Interviewer: The target is an SRPBCC domain-containing protein from an unclassified Mesorhizobium: MAVSSNLRSQASNSVLLRTRRSFDHAREAVYAAWVTPEIVRRWLFVSPGNKIISVQIEAHLGGLFSVDELNNEEMIKHWGHFTRVDPPRRLAFTLNVPKNFHGEARIAVDIAKTAEGCRLTLTQSVAGPENAERIWQGMFDGLTNVLQGRQAFERL

The starting nanobody, numbered sequentially along its chain, is: QVQLQESGGGLVQAGGSLRLSCAASGQISSNYYLGWFRQAPGKEREFVALIFRFVDLAYYADSVQGRFTISRDNAETTVYLQMNSLKPEDTAVYYCAAGYVLSKNPVKSAAYWGQGTQVTVSS

A model of the two together, with the target as the first chain:
Amino acid sequence: MAVSSNLRSQASNSVLLRTRRSFDHAREAVYAAWVTPEIVRRWLFVSPGNKIISVQIEAHLGGLFSVDELNNEEMIKHWGHFTRVDPPRRLAFTLNVPKNFHGEARIAVDIAKTAEGCRLTLTQSVAGPENAERIWQGMFDGLTNVLQGRQAFERL
Amino acid sequence: QVQLQESGGGLVQAGGSLRLSCAASGQISSNYYLGWFRQAPGKEREFVALIFRFVDLAYYADSVQGRFTISRDNAETTVYLQMNSLKPEDTAVYYCAAGYVLSKNPVKSAAYWGQGTQVTVSS
């Protein structure tokens, strides 16, 4: 059989995750939700029951960001720097979450217009947790709720 | 009560430059952008530019990208629109605006408006 075991080795330097989510808001609103600290603390890098205690964002090329989450008495730090800031379409950054995964992830966000709002495509490469897609989609559920004027973890 | 006051409009020849200012007074939440819209005779009001207040980040309509620059003065809560390489098609009343960053379509409407300042670009 001609299919070789080498197919797996080619993924080591490639995108680990590509996932998408559509929103019924214009991409300008969705982009703002990634870079506005008061909005970020409501949905990004936060788990149900946890509290965001610090958000710092310098949304320009090379700018730093940090989001500190408190789980009971344990601090979970999320930090990195922006590698692309091109509103309202593109945002890219590095991501370090030593409590969740080894290494420095690279996150790229592309927000394209659609007839009914926009479609967000996220890619994560280099590093990330095994369940990254579930984690991102959970945060996108929160973003959907925030855009609709609801709490991030409100049940429907 | 939020008030927005424009200034700096006037008559300018095509290819010229003009700088608009907008002074914001009252309490505006930081999750509101400041920006500019314009309305030419017989046309709908259209988006020109916005700037986010928490970060130095700006966004422009395609028709003005590369010619107009929005900026703000943190000390005075004043927003500026530097308009270069003006064309007769830029003739309009220019409105300062503030809007919620999570509105359904931030580039279509705003919550607060100034009175407008006329810009006329002669050929």

Designer: All structures and binding effects here are computed estimates, untested by experiment.

Interviewer: The first mutant changes the nanobody's tyrosine 100 to valine and asparagine 105 to glycine. These CDR3 residues respectively graze the target's Arg42 and rest against its Ala26. Is the predicted effect on affinity positive, negative or null?

Designer: Strongly negative, with no reliable binding pose. Both side chains shrink, and glycine may loosen the loop. The starting design remains the current lead.

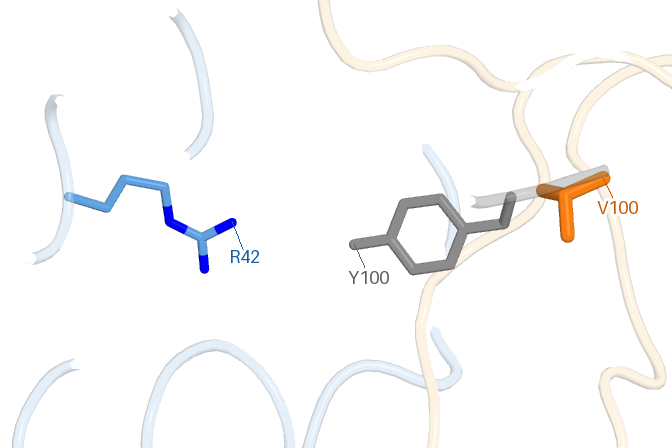
Tyrosine 100 to valine near target Arg42, with the old side chain gray, the new one orange and target residues blue. These views use one predicted model apiece and draw its polar contacts as dashes; the description keeps to bonds found in a majority of the models.

Interviewer: Next come leucine 57 to methionine in CDR2 and valine 101 to alanine. Leu57 meets the target's Tyr31, Val85 and Pro87, and Val101 meets its Ala32. Do these replacements do anything to modelled binding?

Designer: Yes, they weaken it greatly, and no convincing complex forms. Flexible methionine and small alanine may fill these nonpolar surfaces less snugly.

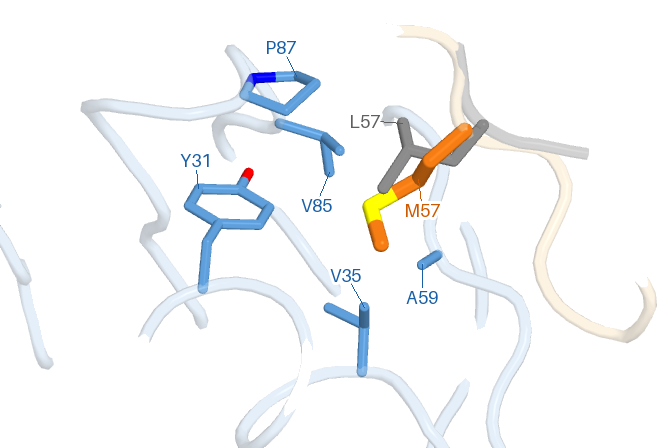
Leucine 57 to methionine, overlaid on the earlier pose near target Tyr31, Val85 and Pro87.

Interviewer: Take phenylalanine 54 to isoleucine, leucine 57 to threonine, leucine 102 to serine and lysine 104 to arginine. On the target, Phe54 touches Pro37, Leu57 that same patch, and Leu102 Ala33, Ile39 and Leu147, while Lys104 forms a salt bridge with Asp24. How does this mutant fare in prediction?

Designer: Far worse, without a dependable pose. Arginine keeps the charge, but replacing the leucines with small polar residues probably sacrifices hydrophobic packing.

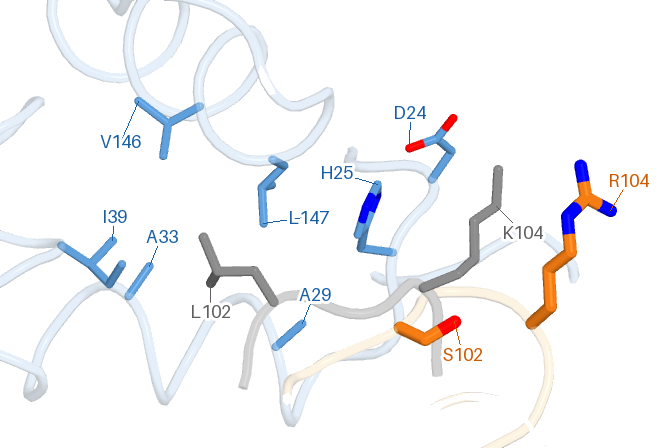
Leucine 102 to serine and lysine 104 to arginine, overlaid on the earlier pose near target Asp24, Ile39 and Leu147.

Interviewer: Now serine 30 to threonine and asparagine 31 to aspartate in CDR1, with phenylalanine 52 to leucine and tyrosine 59 to tryptophan in CDR2. Ser30 hydrogen-bonds to target Glu38, and Asn31 brushes Thr36, Glu38 and Ile39. Phe52 covers Ala32 and Val35, while Tyr59 hydrogen-bonds to Glu28 and touches Pro88. What is the predicted effect?

Designer: Positive, making this the current lead. Asp31 packs against target Ile39, and Trp59 against Glu28 and Pro87. Thr30 and Leu52 make only glancing contact, and Phe54 leaves Pro37. These contacts don't readily explain the gain, and no single replacement can take credit.

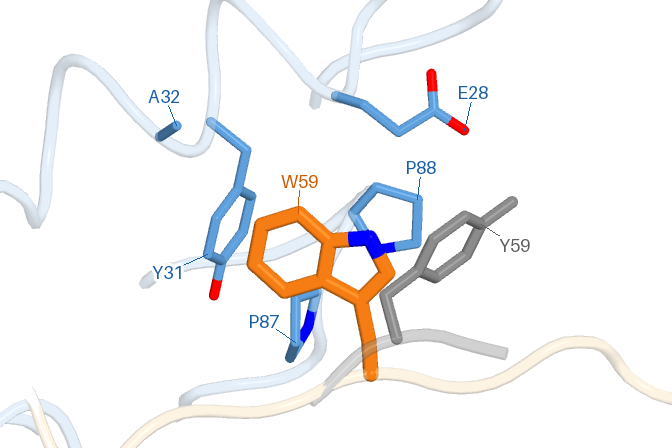
Tyrosine 59 to tryptophan beside target Glu28, Pro87 and Pro88.

Interviewer: Consider tyrosine 32 to glutamine and tryptophan 59 to tyrosine. The nanobody's Tyr32 has no consistent target contact, and Trp59 has the packing you just described. Does modelled binding change?

Designer: Yes, it strengthens, so this becomes the current lead. Tyr59 hydrogen-bonds to the target backbone at Glu28 and Ala32 and lies against Glu28, Pro87 and Pro88. Leu52 gains target Ala32 and Leu57 gains Tyr31, although Asp31 loses Ile39, Val55 loses Pro37 and Leu57 loses Val85. Tyrosine's ring plausibly suits the prolines while its hydroxyl reaches the helix, but Gln32, still without steady contact, could contribute indirectly.

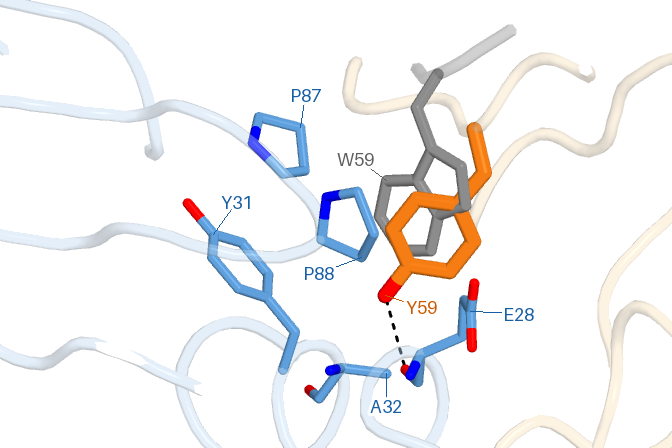
Tryptophan 59 to tyrosine among target Glu28, Ala32, Pro87 and Pro88.

Interviewer: How about threonine 30 to serine and leucine 52 to phenylalanine? Thr30 now rests on target Glu38, and Leu52 on Ala32. How does the prediction compare with the current lead?

Designer: It is much worse. Ser30 hydrogen-bonds to Glu38 and Phe52 spreads over Glu28, Ala29 and Ala32, but the nanobody shifts. Tyr59 loses its bonds to the target backbone and its contact with Pro87. The bulkier ring may displace that anchor, so new local contacts can come at a cost elsewhere.

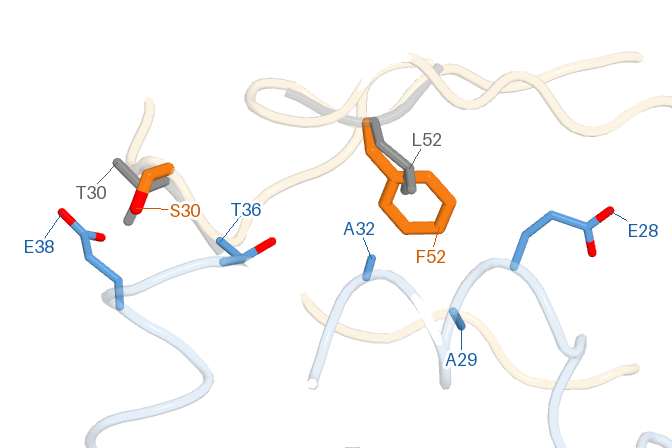
Leucine 52 to phenylalanine and threonine 30 to serine near target Ala32 and Glu38, with the old binder overlaid on the new pose.

Interviewer: Next are alanine 58 to tryptophan and tyrosine 59 to leucine. Ala58 skims target Pro87, beside Tyr59 and its backbone bonds. Is the computed effect positive, negative or null?

Designer: Heavily negative, with no trustworthy pose. Leucine lacks tyrosine's ring and hydroxyl, and tryptophan may crowd the target's proline loop.

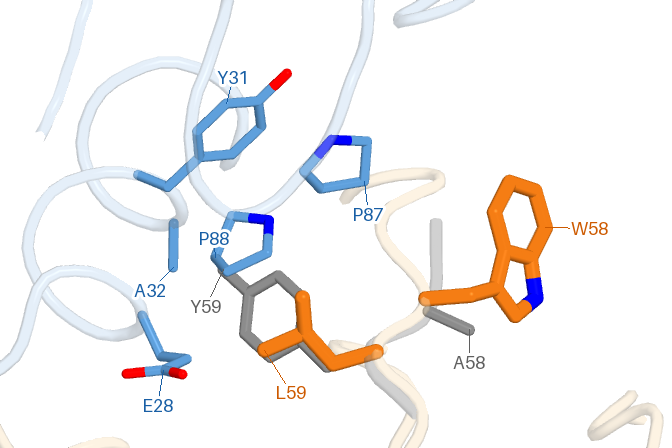
Tyrosine 59 to leucine and alanine 58 to tryptophan, overlaid on the earlier pose near target Glu28 and Pro87.

Interviewer: Do threonine 30 to isoleucine and leucine 102 to isoleucine alter predicted binding? The old side chains contact target Glu38 and Ile39, respectively.

Designer: Yes, they weaken it sharply, leaving the pose uncertain. Position 30 loses its hydroxyl beside an acid, and isoleucine's earlier branching may fit poorly at 102.

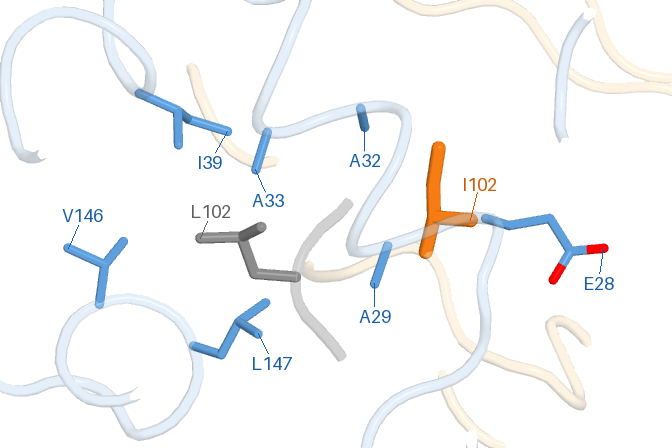
Leucine 102 to isoleucine, overlaid on the earlier pose near target Ala33, Ile39 and Leu147.

Interviewer: This mutant pairs leucine 52 to phenylalanine with alanine 58 to threonine. Leu52 sits on target Ala32, and Ala58 grazes Pro87. How is it expected to fare?

Designer: Far worse. The nanobody binds in a different pose, with Phe52 against target Glu28 and Ala32 and Thr58 just reaching Glu28. Phe52 again accompanies a moved binder, suggesting that the ring is too bulky for the current lead's arrangement, though the starting design carries it.

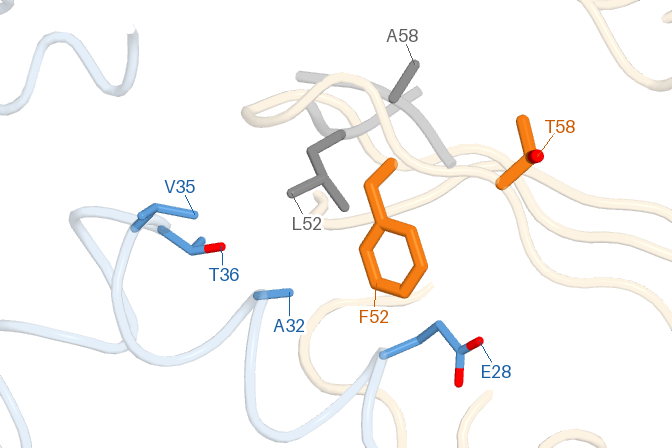
Leucine 52 to phenylalanine and alanine 58 to threonine near target Glu28 and Ala32.

Interviewer: Take valine 55 to serine, tyrosine 59 to lysine, leucine 102 to aspartate and lysine 104 to histidine. Val55 touches target Ala59, Tyr59 the helix and prolines, Leu102 Ile39, and Lys104 Asp24 through Ala26. What is the predicted effect?

Designer: Strongly negative, with no credible pose. Polar or charged groups replace packing side chains, and mostly neutral histidine is unlikely to sustain the salt bridge.

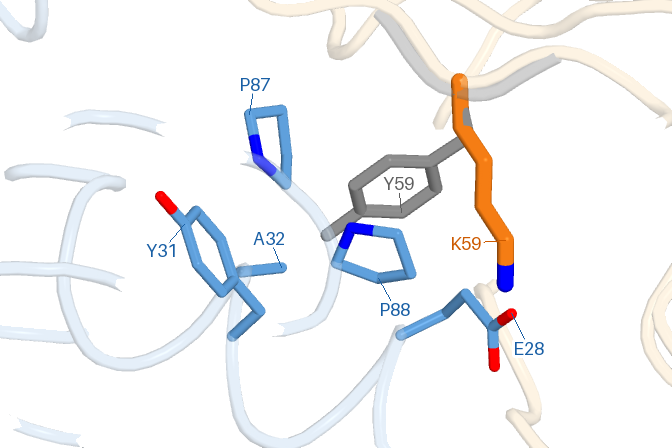
Tyrosine 59 to lysine, overlaid on the earlier pose near target Glu28, Ala32 and Pro87.

Interviewer: Now threonine 30 to serine and glycine 99 to leucine. Thr30 meets target Glu38, while Gly99 in CDR3 has no stable contact. Does modelled binding respond?

Designer: Yes, it drops steeply, and the placement is unreliable. Serine removes a methyl group, while leucine may distort a loop that relies on glycine's flexibility.

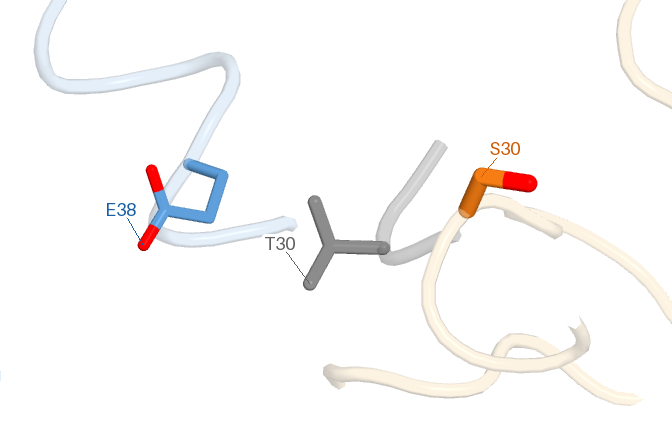
Threonine 30 to serine, overlaid on the earlier pose beside target Glu38.

Interviewer: Consider leucine 52 to phenylalanine, valine 55 to isoleucine, leucine 57 to isoleucine and valine 107 to alanine. On the target, Leu52 touches Ala32, Val55 Ala59, Leu57 Tyr31, Val35 and Pro87, and Val107 Glu28. How does this compare in prediction?

Designer: Much worse, with no well-defined complex. All the replacements remain hydrophobic, which suggests that shape matters too.

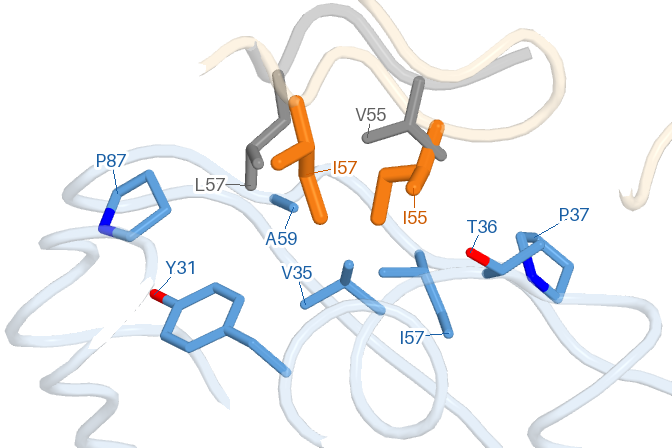
Leucine 57 to isoleucine and valine 55 to isoleucine, overlaid on the earlier pose near target Tyr31, Val35 and Ala59.

Interviewer: Next come leucine 57 to valine, alanine 58 to valine, serine 103 to arginine and lysine 104 to aspartate. Leu57 and Ala58 border target Pro87, Ser103 brushes His25 and Ala29, and Lys104 pairs with Asp24. Is the computed effect positive, negative or null?

Designer: Severely negative, and the pose is unresolved. Aspartate would face another acid, and valine may be too short for Leu57's patch.

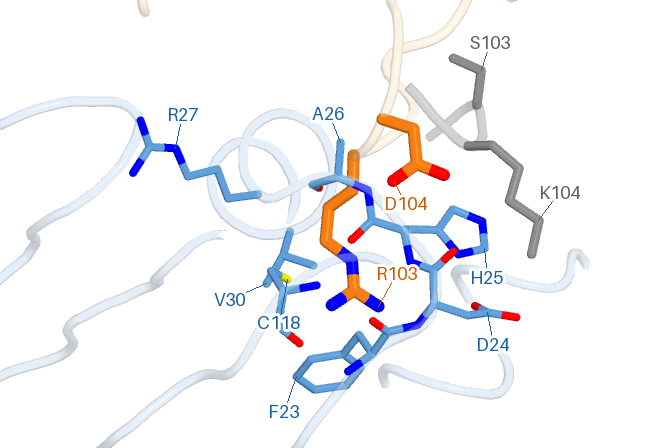
Serine 103 to arginine and lysine 104 to aspartate, overlaid on the earlier pose near target Asp24 and His25.

Interviewer: What about serine 103 to lysine with lysine 104 to arginine? Ser103 makes only light contact, while Lys104 bonds to target Asp24 and Ala26 and leans on His25. Does predicted binding change?

Designer: Yes, it weakens greatly, with no reliable pose. Positive charge alone seems insufficient. Arginine's broader tip may fit badly, or Lys103 may crowd the loop.

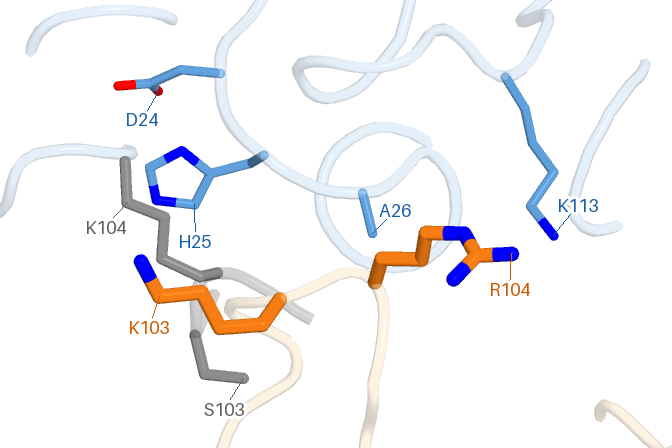
Lysine 104 to arginine and serine 103 to lysine, overlaid on the earlier pose near target Asp24, His25 and Ala26.

Interviewer: Then leucine 102 to phenylalanine and asparagine 105 to isoleucine, where the old residues meet target Ile39 and Ala26. How is this mutant expected to fare?

Designer: Far worse, without a convincing pose. The ring may overfill Leu102's space, and isoleucine may disturb the turn in CDR3.

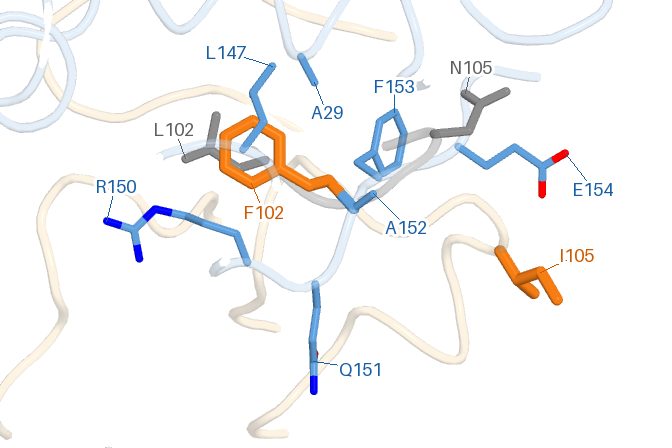
Leucine 102 to phenylalanine and asparagine 105 to isoleucine, with target Ala29, Leu147 and Phe153.

Interviewer: Take threonine 30 to serine, leucine 34 to methionine, valine 107 to serine and alanine 111 to aspartate. Thr30 touches target Glu38 and Val107 touches Glu28, while the others lack steady contacts. What is the predicted effect?

Designer: Very negative, with no dependable placement. The serines may lose packing against the glutamate side chains, though indirect effects from the other replacements are possible.

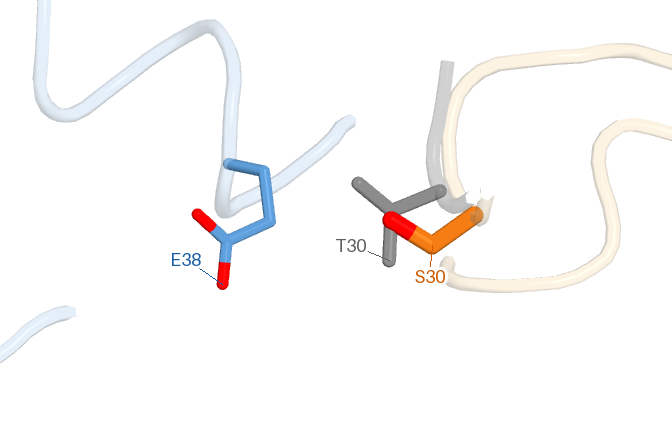
Threonine 30 to serine, overlaid on the earlier pose next to target Glu38.

Interviewer: Now leucine 52 to tyrosine, leucine 57 to valine, valine 101 to methionine and leucine 102 to tyrosine. The leucines respectively contact target Ala32, the Tyr31 patch and Ile39, while Val101 skims Ala29, Ala32 and Ile39. Do these affect modelled binding?

Designer: Yes, they weaken it greatly, and no clear pose emerges. Larger side chains may crowd the target's helices while Val57 underfills its patch.

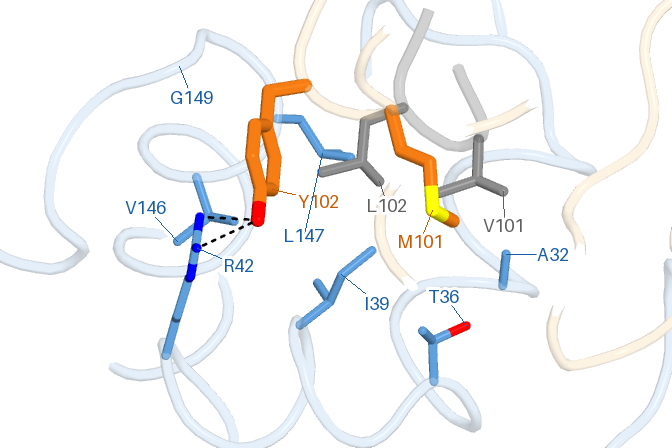
Leucine 102 to tyrosine and valine 101 to methionine, with target Ala32, Ile39 and Leu147.

Interviewer: Which design is best overall?

Designer: The fifth mutant, which has a confidently predicted interface and differs from the start at Thr30, Asp31, Gln32 and Leu52: QVQLQESGGGLVQAGGSLRLSCAASGQISTDQYLGWFRQAPGKEREFVALILRFVDLAYYADSVQGRFTISRDNAETTVYLQMNSLKPEDTAVYYCAAGYVLSKNPVKSAAYWGQGTQVTVSS

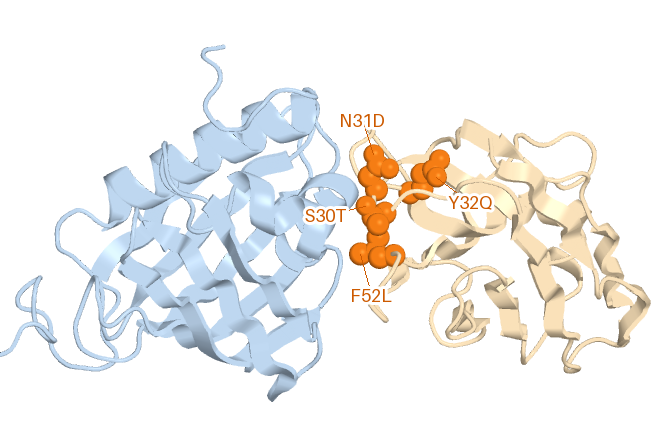
The final complex, with the target pale blue, the binder pale orange and side chains that differ from the start as orange spheres.

Interviewer: What does this target want from a binder?

Designer: The predictions favor a close fit around its helix from Glu28 to Val35. In CDR2, that means tyrosine at 59, bonding to the helix backbone and packing against target Pro87 and Pro88. Modest aliphatic side chains surround it, with Leu52 on target Ala32, Val55 on Ala59, and Leu57 on Tyr31, Val35 and Pro87.

In CDR3, they favor Lys104 pairing with target Asp24, Leu102 against Ile39, and compact Asn105, Pro106 and Val107 along Ala26, Glu28 and Ala29. Thr30 in CDR1 adds a small polar side chain against target Glu38.

They disfavor aromatic bulk at 52 or 102 in this design, polar substitutes for the leucines, nonaromatic residues at 59 and replacements for Lys104. Even conservative swaps appear in much poorer mutants, but because every mutant combines replacements, these individual preferences remain inferences.